# Mutating a nanobody against holo-[acyl-carrier-protein] synthase

The site on bacterial holo-[acyl-carrier-protein] synthase posed a problem of mixed chemistry. Glutamates lay beside leucine and isoleucine on a helical surface, with lysines in the neighboring loops, so a binder had to cover nonpolar side chains while accommodating charges of both signs.

Target sequence: MSNIHGIGVDQVNLNRVRKILKKSKSKFEARCFTNHEIEYANKFNDPAKRLGARFAAKEAVMKSLGKGWRELKWKEIEITGGGKPTVNLYGNASELAEINKIGTIHVSLSHENETAIAFVVSEVA

Starting nanobody: QVQLQESGGGLVQPGGSLRLSCAASGTDFSLNTMGWYRQAPGKERELVASINSEGIPLYAESVEGRFTISRDNVKNTLYLQMNSLKPEDTAMYYCRDKGTKSWGQGTQVTVSS

Predicted structure:
Amino acid sequence: MSNIHGIGVDQVNLNRVRKILKKSKSKFEARCFTNHEIEYANKFNDPAKRLGARFAAKEAVMKSLGKGWRELKWKEIEITGGGKPTVNLYGNASELAEINKIGTIHVSLSHENETAIAFVVSEVA
Amino acid sequence: QVQLQESGGGLVQPGGSLRLSCAASGTDFSLNTMGWYRQAPGKERELVASINSEGIPLYAESVEGRFTISRDNVKNTLYLQMNSLKPEDTAMYYCRDKGTKSWGQGTQVTVSS
Repeated sequence: MSNIHGIGVDQVNLNRVRKILKKSKSKFEARCFTNHEIEYANKFNDPAKRLGARFAAKEAVMKSLGKGWRELKWKEIEITGGGKPTVNLYGNASELAEINKIGTIHVSLSHENETAIAFVVSEVA
Repeated sequence: QVQLQESGGGLVQPGGSLRLSCAASGTDFSLNTMGWYRQAPGKERELVASINSEGIPLYAESVEGRFTISRDNVKNTLYLQMNSLKPEDTAMYYCRDKGTKSWGQGTQVTVSS
């Protein structure tokens, strides 16, 4: 019996994230991140690194949730923790996980040079 | 105190239609996500459809394309239009206010020849 519901992968160019943060920081942050994620990233000299990784992770999580994921808002998926990331779901993301009977969501983050990548596996509940 | 009253269940032949209603009181209905759940004998209660405060619906795969959830925030009423009913849709259907975590008493839907 398979326990995997879905898989998601995404990557992001950190230089593009830095450009967005220079041009439209408030709009980008308000659309895509929770206050907790913003506060965490802003403790570092280069917030784009943490925000970019979380952006990629949110995309990967969305893809792993199955049918209906295109209706989700970015802030409904929160990535917390530095070394071992944890996924918190709110609003419609939480509802989608319940209706698709999704259990544990695993996230792994990596980066090299100016690319961040996120890999996600969602389990069946 | 929150009260949720379902109605509209009944006996229907396969291929038929029913419209369920859930009247809500004692809650800030327009701010809460509302859901329809069902429970068949011997099975766990499962989410069938939900609709958030902005009117965005979600459906279980087993009912998508056949059921339509809607809400009337003026009348504080949640609806489930059920078309093309199948025997496997037979269950007790419950309304839930997910903001208050409250349940209705349920309305029976039976689909049989």

All structures were predicted, and every effect described here came from a computed assessment of the interface, not from measurement. Residues are numbered sequentially along each chain, without an antibody numbering scheme. Each step was made on, and compared with, the best design so far, called the template.

## Step 1: E54A and L58I

In CDR2, Glu54 grazed target Lys73, and Leu58 rested against target Glu95 and Leu96. The double mutant ranked lower. It gave no reliable pose, and the effects of the two mutations could not be separated.

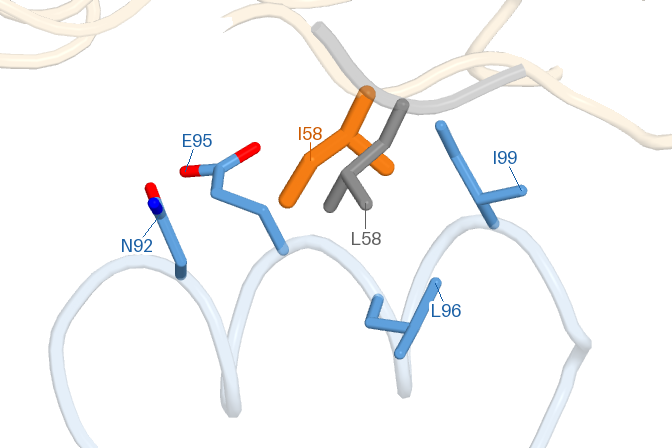
L58I near target Asn92, Glu95, Leu96 and Ile99, with the old side chain gray, the new one orange and target residues blue. Dashes in these pictures mark polar contacts in a single prediction; the discussion ignores those that don't recur across predictions.

## Step 2: S50N

Ser50 of CDR2 made slight contact with target Glu95. Predicted affinity decreased with asparagine. The complex could not be modelled with confidence, but the longer amide may have fitted poorly against the helix.

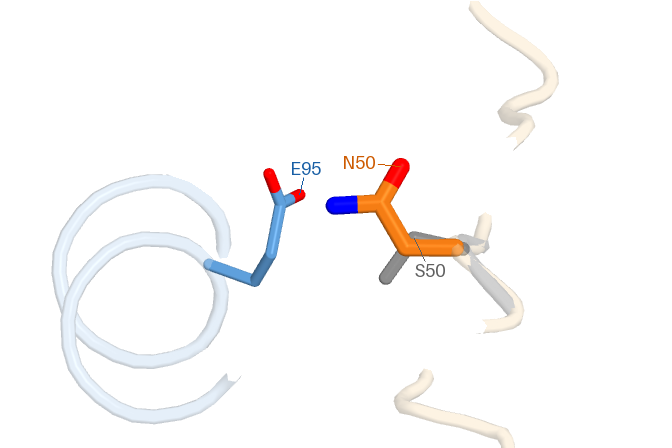
S50N laid onto the template's pose, beside target Glu95.

## Step 3: E54D and P57A

Glu54 brushed target Lys73, while Pro57, also in CDR2, had no stable partner. The pair was predicted to be beneficial and entered the template. Asp54 still only brushed Lys73 and Ala57 made no lasting contact, so the contacts did not explain the gain.

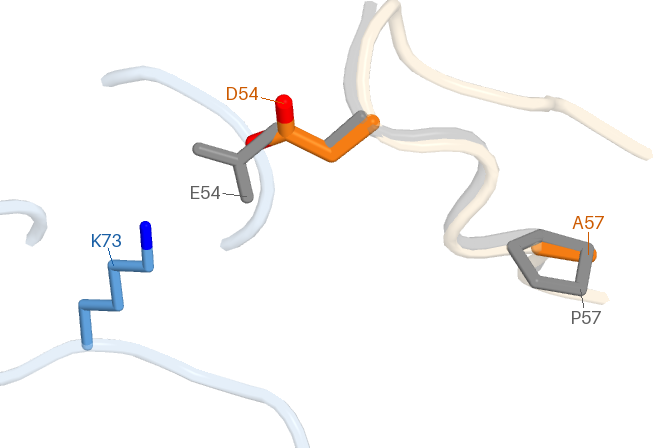
E54D and P57A, with target Lys73.

## Step 4: L58D and K98R

Leu58 lay against target Glu95 and Leu96, and Lys98 of CDR3 formed salt bridges with target Glu95 and Glu98. Predicted affinity decreased sharply, and no dependable pose emerged. Aspartate beside a glutamate and a leucine was plausibly unfavorable, though arginine could also have been responsible.

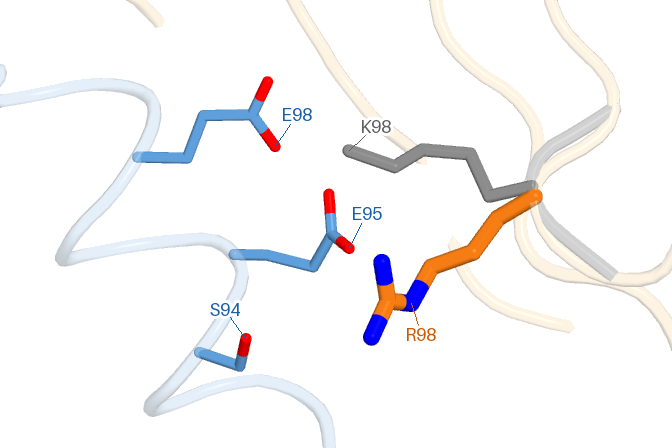
K98R laid onto the template's pose, near target Ser94, Glu95 and Glu98.

## Step 5: S50T and N52D

In CDR2, Ser50 lightly touched target Glu95 and Ile99, and Asn52 hydrogen-bonded to target Asn92. This variant ranked higher and became the template.

Thr50 packed against Glu95, and Asp52 kept the hydrogen bond. Binder Leu58 gained contact with target Glu71 and Asn92, while binder Ala60 left Ile99. Threonine's extra methyl may have filled a gap, or the carboxylate may have been a better hydrogen-bond acceptor; neither was tested alone.

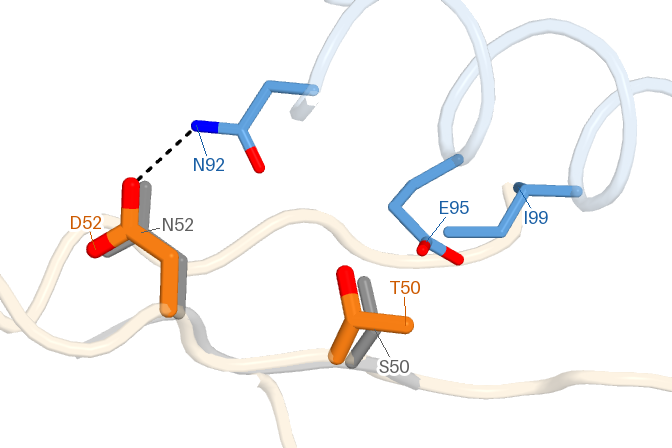
S50T and N52D, with target Asn92, Glu95 and Ile99.

## Step 6: I56S

Ile56 of CDR2 leaned on target Glu71. The serine variant was expected to be a much weaker binder. Its placement was uncertain, but a small polar group probably could not replace isoleucine's packing against the glutamate's methylene groups.

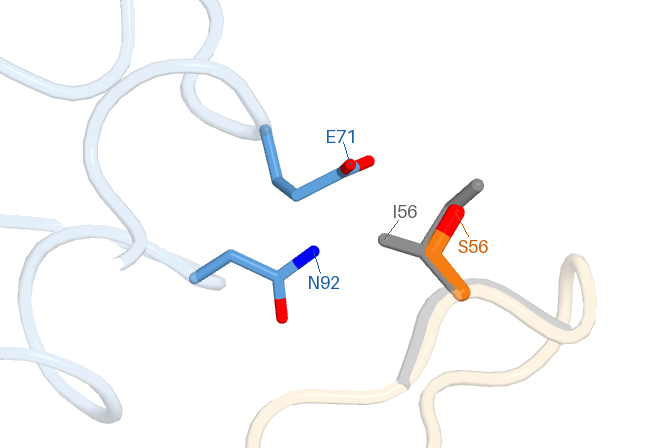
I56S laid onto the template's pose, near target Glu71 and Asn92.

## Step 7: T50I and Y59R

Thr50 sat against target Glu95, and Tyr59 of CDR2 skimmed target Ile99. Together the mutations were predicted to be deleterious. Both new residues kept those contacts, but binder Thr33 and Leu58 lost their packing against Glu95, as did framework Tyr37 against target Glu98. Added bulk may have pushed these neighbors off the helix.

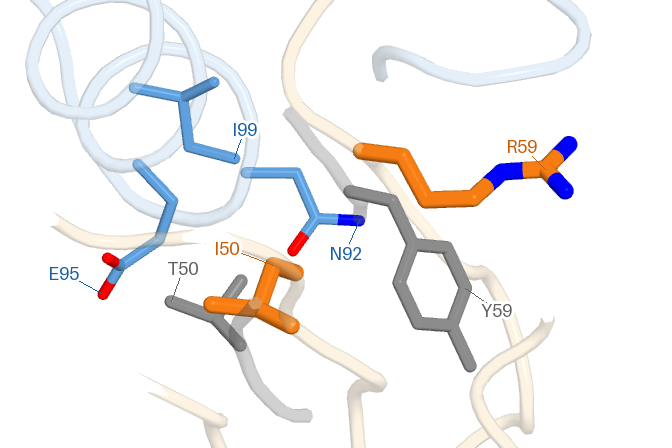
T50I and Y59R, with target Asn92, Glu95 and Ile99.

## Step 8: S53K

Ser53 of CDR2 had no persistent contact with the target. Predicted affinity increased greatly with lysine, which was carried forward. Lys53 had no persistent contact either. Longer-range attraction to the site's glutamates, or an effect on loop shape, was possible, but the contacts offered no explanation.

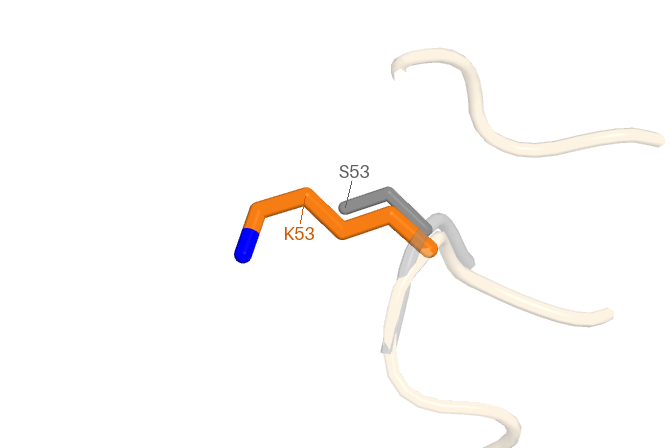
S53K, with no target residue close enough to be drawn.

## Step 9: I56V and L58M

Ile56 contacted target Glu71, and Leu58 nestled among target Glu71, Asn92, Glu95 and Leu96. The variant ranked far lower. Val56 merely grazed Asn92, Met58 retained only Asn92 and Leu96, and framework Glu64 stopped packing against target Lys67. Both replacements were nonpolar, which suggested that shape mattered as well as hydrophobicity.

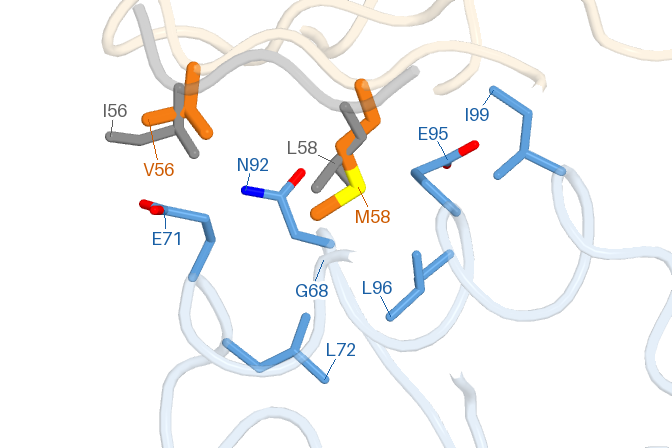
I56V and L58M amid target residues including Glu71, Asn92, Glu95 and Leu96.

## Step 10: T50N and K98N

Thr50 packed against target Glu95, while Lys98 paired with target Glu95 and Glu98. A large decrease in predicted affinity followed, with no trustworthy pose. Neutral Asn98 could not form salt bridges, and Asn50 had been unfavorable in step 2, so both may have contributed.

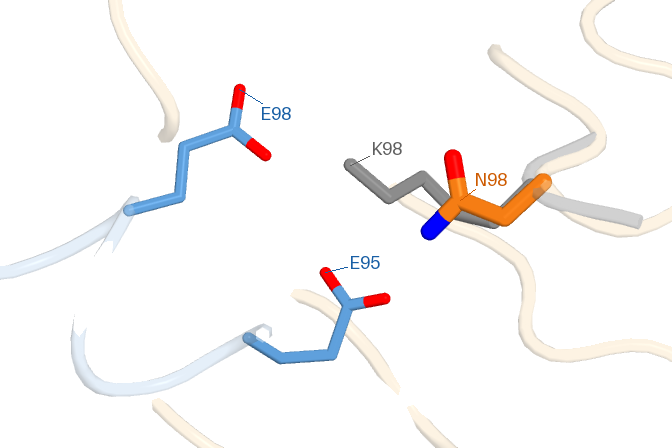
K98N laid onto the template's pose, near target Glu95 and Glu98.

## Step 11: L31I

Leu31 of CDR1 made no consistent target contact. The mutation was predicted to be neutral and was not kept. Ile31 likewise stayed off the target. Binder Asp54 gained a salt bridge to target Lys73 and binder Lys98 packed against target Glu95, showing that added contacts need not raise a design's rank.

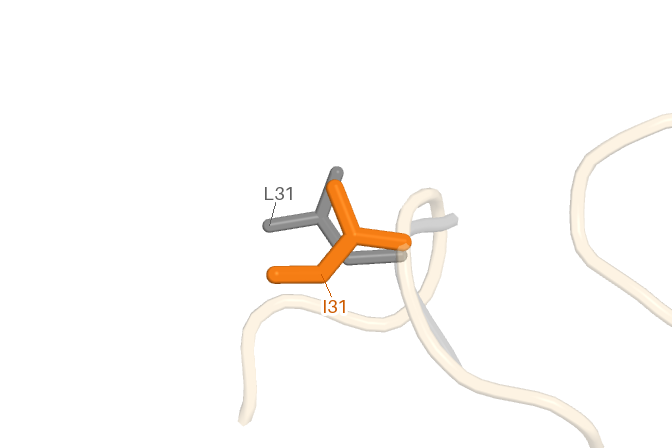
L31I, with no target residue near enough to be shown.

## Step 12: K98R

Lys98, which bridged target Glu95 and Glu98, was now mutated alone. Arginine was predicted to be strongly deleterious. No reliable pose was found. Since the charge was preserved, the site probably depended on lysine's reach or its compact ammonium group.

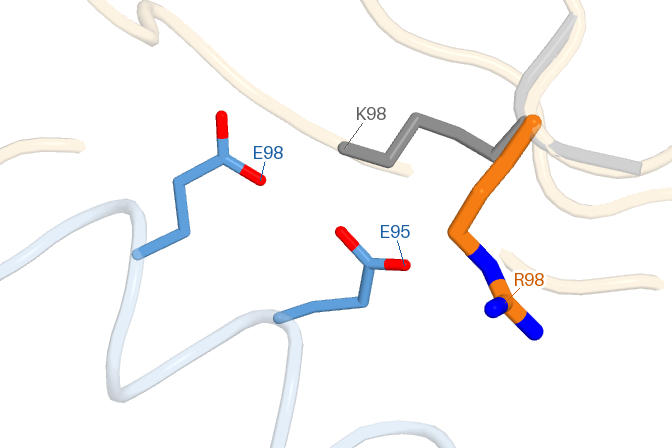
K98R laid onto the template's pose, beside target Glu95 and Glu98.

## Step 13: T33N and I56H

Thr33 of CDR1 rested on target Glu95, and Ile56 on target Glu71. This pair ranked far below the template and could not be placed confidently. Both mutations exchanged a branched, methyl-bearing side chain for a more polar one, possibly spoiling the packing.

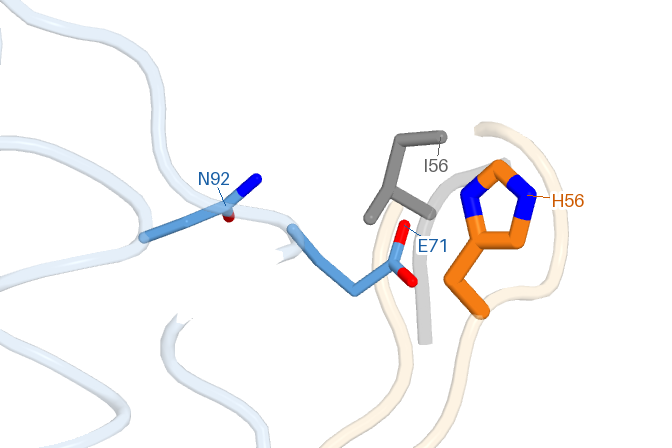
I56H, with target Glu71 and Asn92.

## Step 14: T50K and L58F

Thr50 and Leu58 both touched target Glu95, with Leu58 also reaching target Glu71, Asn92 and Leu96. The result was expected to be a far weaker binder. Without a firm pose, crowding by the larger side chains remained only a likely cause.

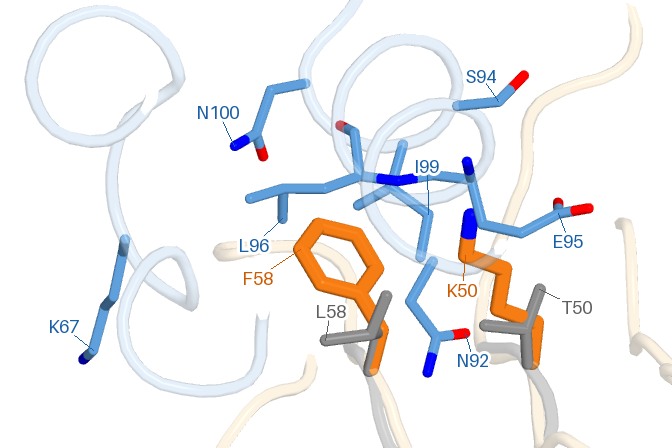
T50K and L58F laid onto the template's pose, near target residues including Asn92, Glu95, Leu96 and Ile99.

## Step 15: T33V and T50I

Both binder threonines lay against target Glu95. Predicted affinity fell steeply, and the binding geometry was uncertain. Removing both hydroxyls may have left the glutamate in too nonpolar a setting, or Ile50, also present in step 7, may have been too large.

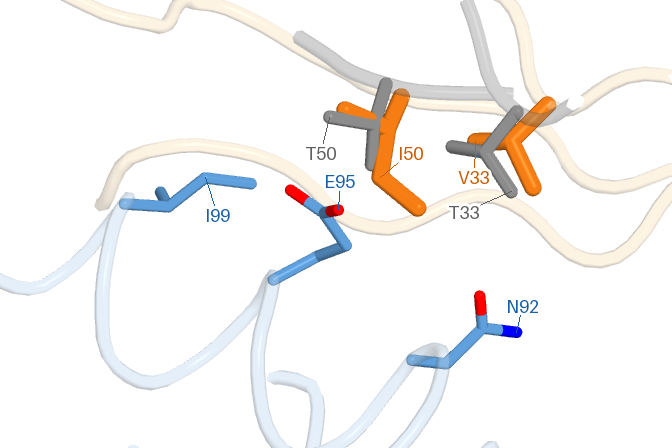
T33V and T50I, with target Asn92, Glu95 and Ile99.

## Step 16: L58Q

Leu58 was in contact with target Glu71, Asn92, Glu95 and Leu96. Glutamine alone ranked much lower. No convincing pose resulted, but a polar amide was presumably a poor substitute for leucine against Leu96.

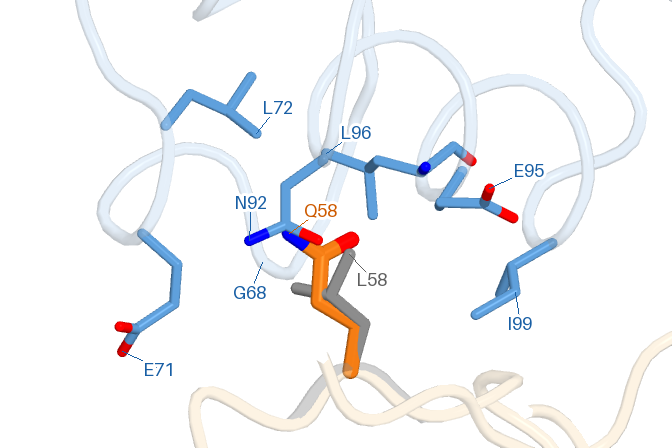
L58Q laid onto the template's pose, amid target residues including Glu71, Asn92, Glu95 and Leu96.

## Step 17: T50S and D52N

These mutations reversed step 5. Thr50 packed against target Glu95, and Asp52 both hydrogen-bonded to and lay against target Asn92. The reversal was predicted to be highly deleterious.

Ser50 only skimmed Glu95, Asn52 kept its packing without the hydrogen bond, and binder Leu58 lost target Glu71. New packing of binder Ala60 on target Ile99 and binder Lys98 on Glu95 apparently did not compensate. This supported Thr50 and Asp52 as a pair, again without separating them.

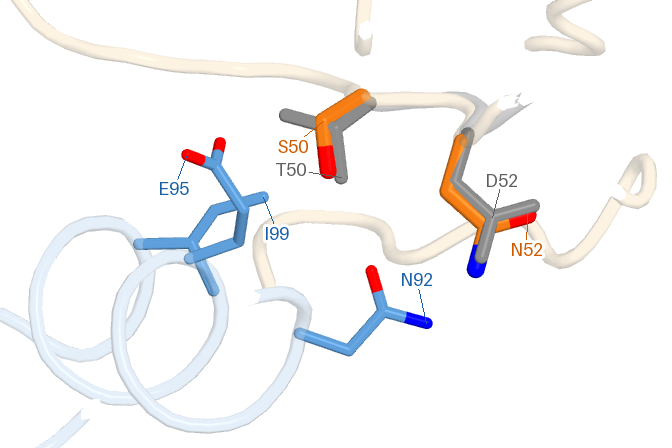
T50S and D52N, with target Asn92, Glu95 and Ile99.

## The final design and what the target favored

The best design was the template from step 8, carrying S50T, N52D, S53K, E54D and P57A. It ranked far higher than the starting nanobody, and its interface was predicted with confidence.

Final sequence: QVQLQESGGGLVQPGGSLRLSCAASGTDFSLNTMGWYRQAPGKERELVATIDKDGIALYAESVEGRFTISRDNVKNTLYLQMNSLKPEDTAMYYCRDKGTKSWGQGTQVTVSS

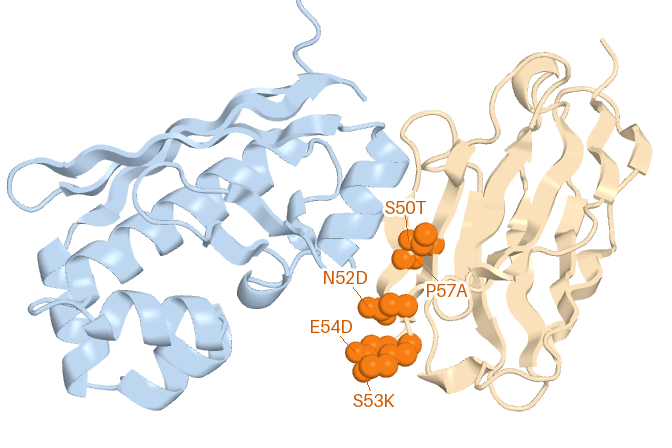
The final complex, with the target pale blue, the binder pale orange and side chains that differ from the start as orange spheres.

The predictions favored a close fit around target Glu95: threonines at binder positions 33 and 50, leucine at 58 reaching target Leu96, and lysine at 98 bridging target Glu95 and Glu98. They also favored Ile56 against target Glu71 and, alongside Thr50, Asp52 hydrogen-bonded to target Asn92. Lys53 brought a large predicted gain without a stable contact.

Framework residues, none of them varied, completed the modelled interface. Tyr37 hydrogen-bonded to target Glu98, Leu47 covered target Glu98 and Ile99, and Glu46 and Glu64 paired with target Lys101 and Lys67, respectively.

Single mutations argued against asparagine at 50, serine at 56, glutamine at 58 and arginine at 98. Combined mutations also cautioned against bulky residues at 50, replacing Thr33, and even conservative nonpolar swaps at 56 and 58. At the center of this site, the predictions favored preserving side-chain shape as well as charge and polarity.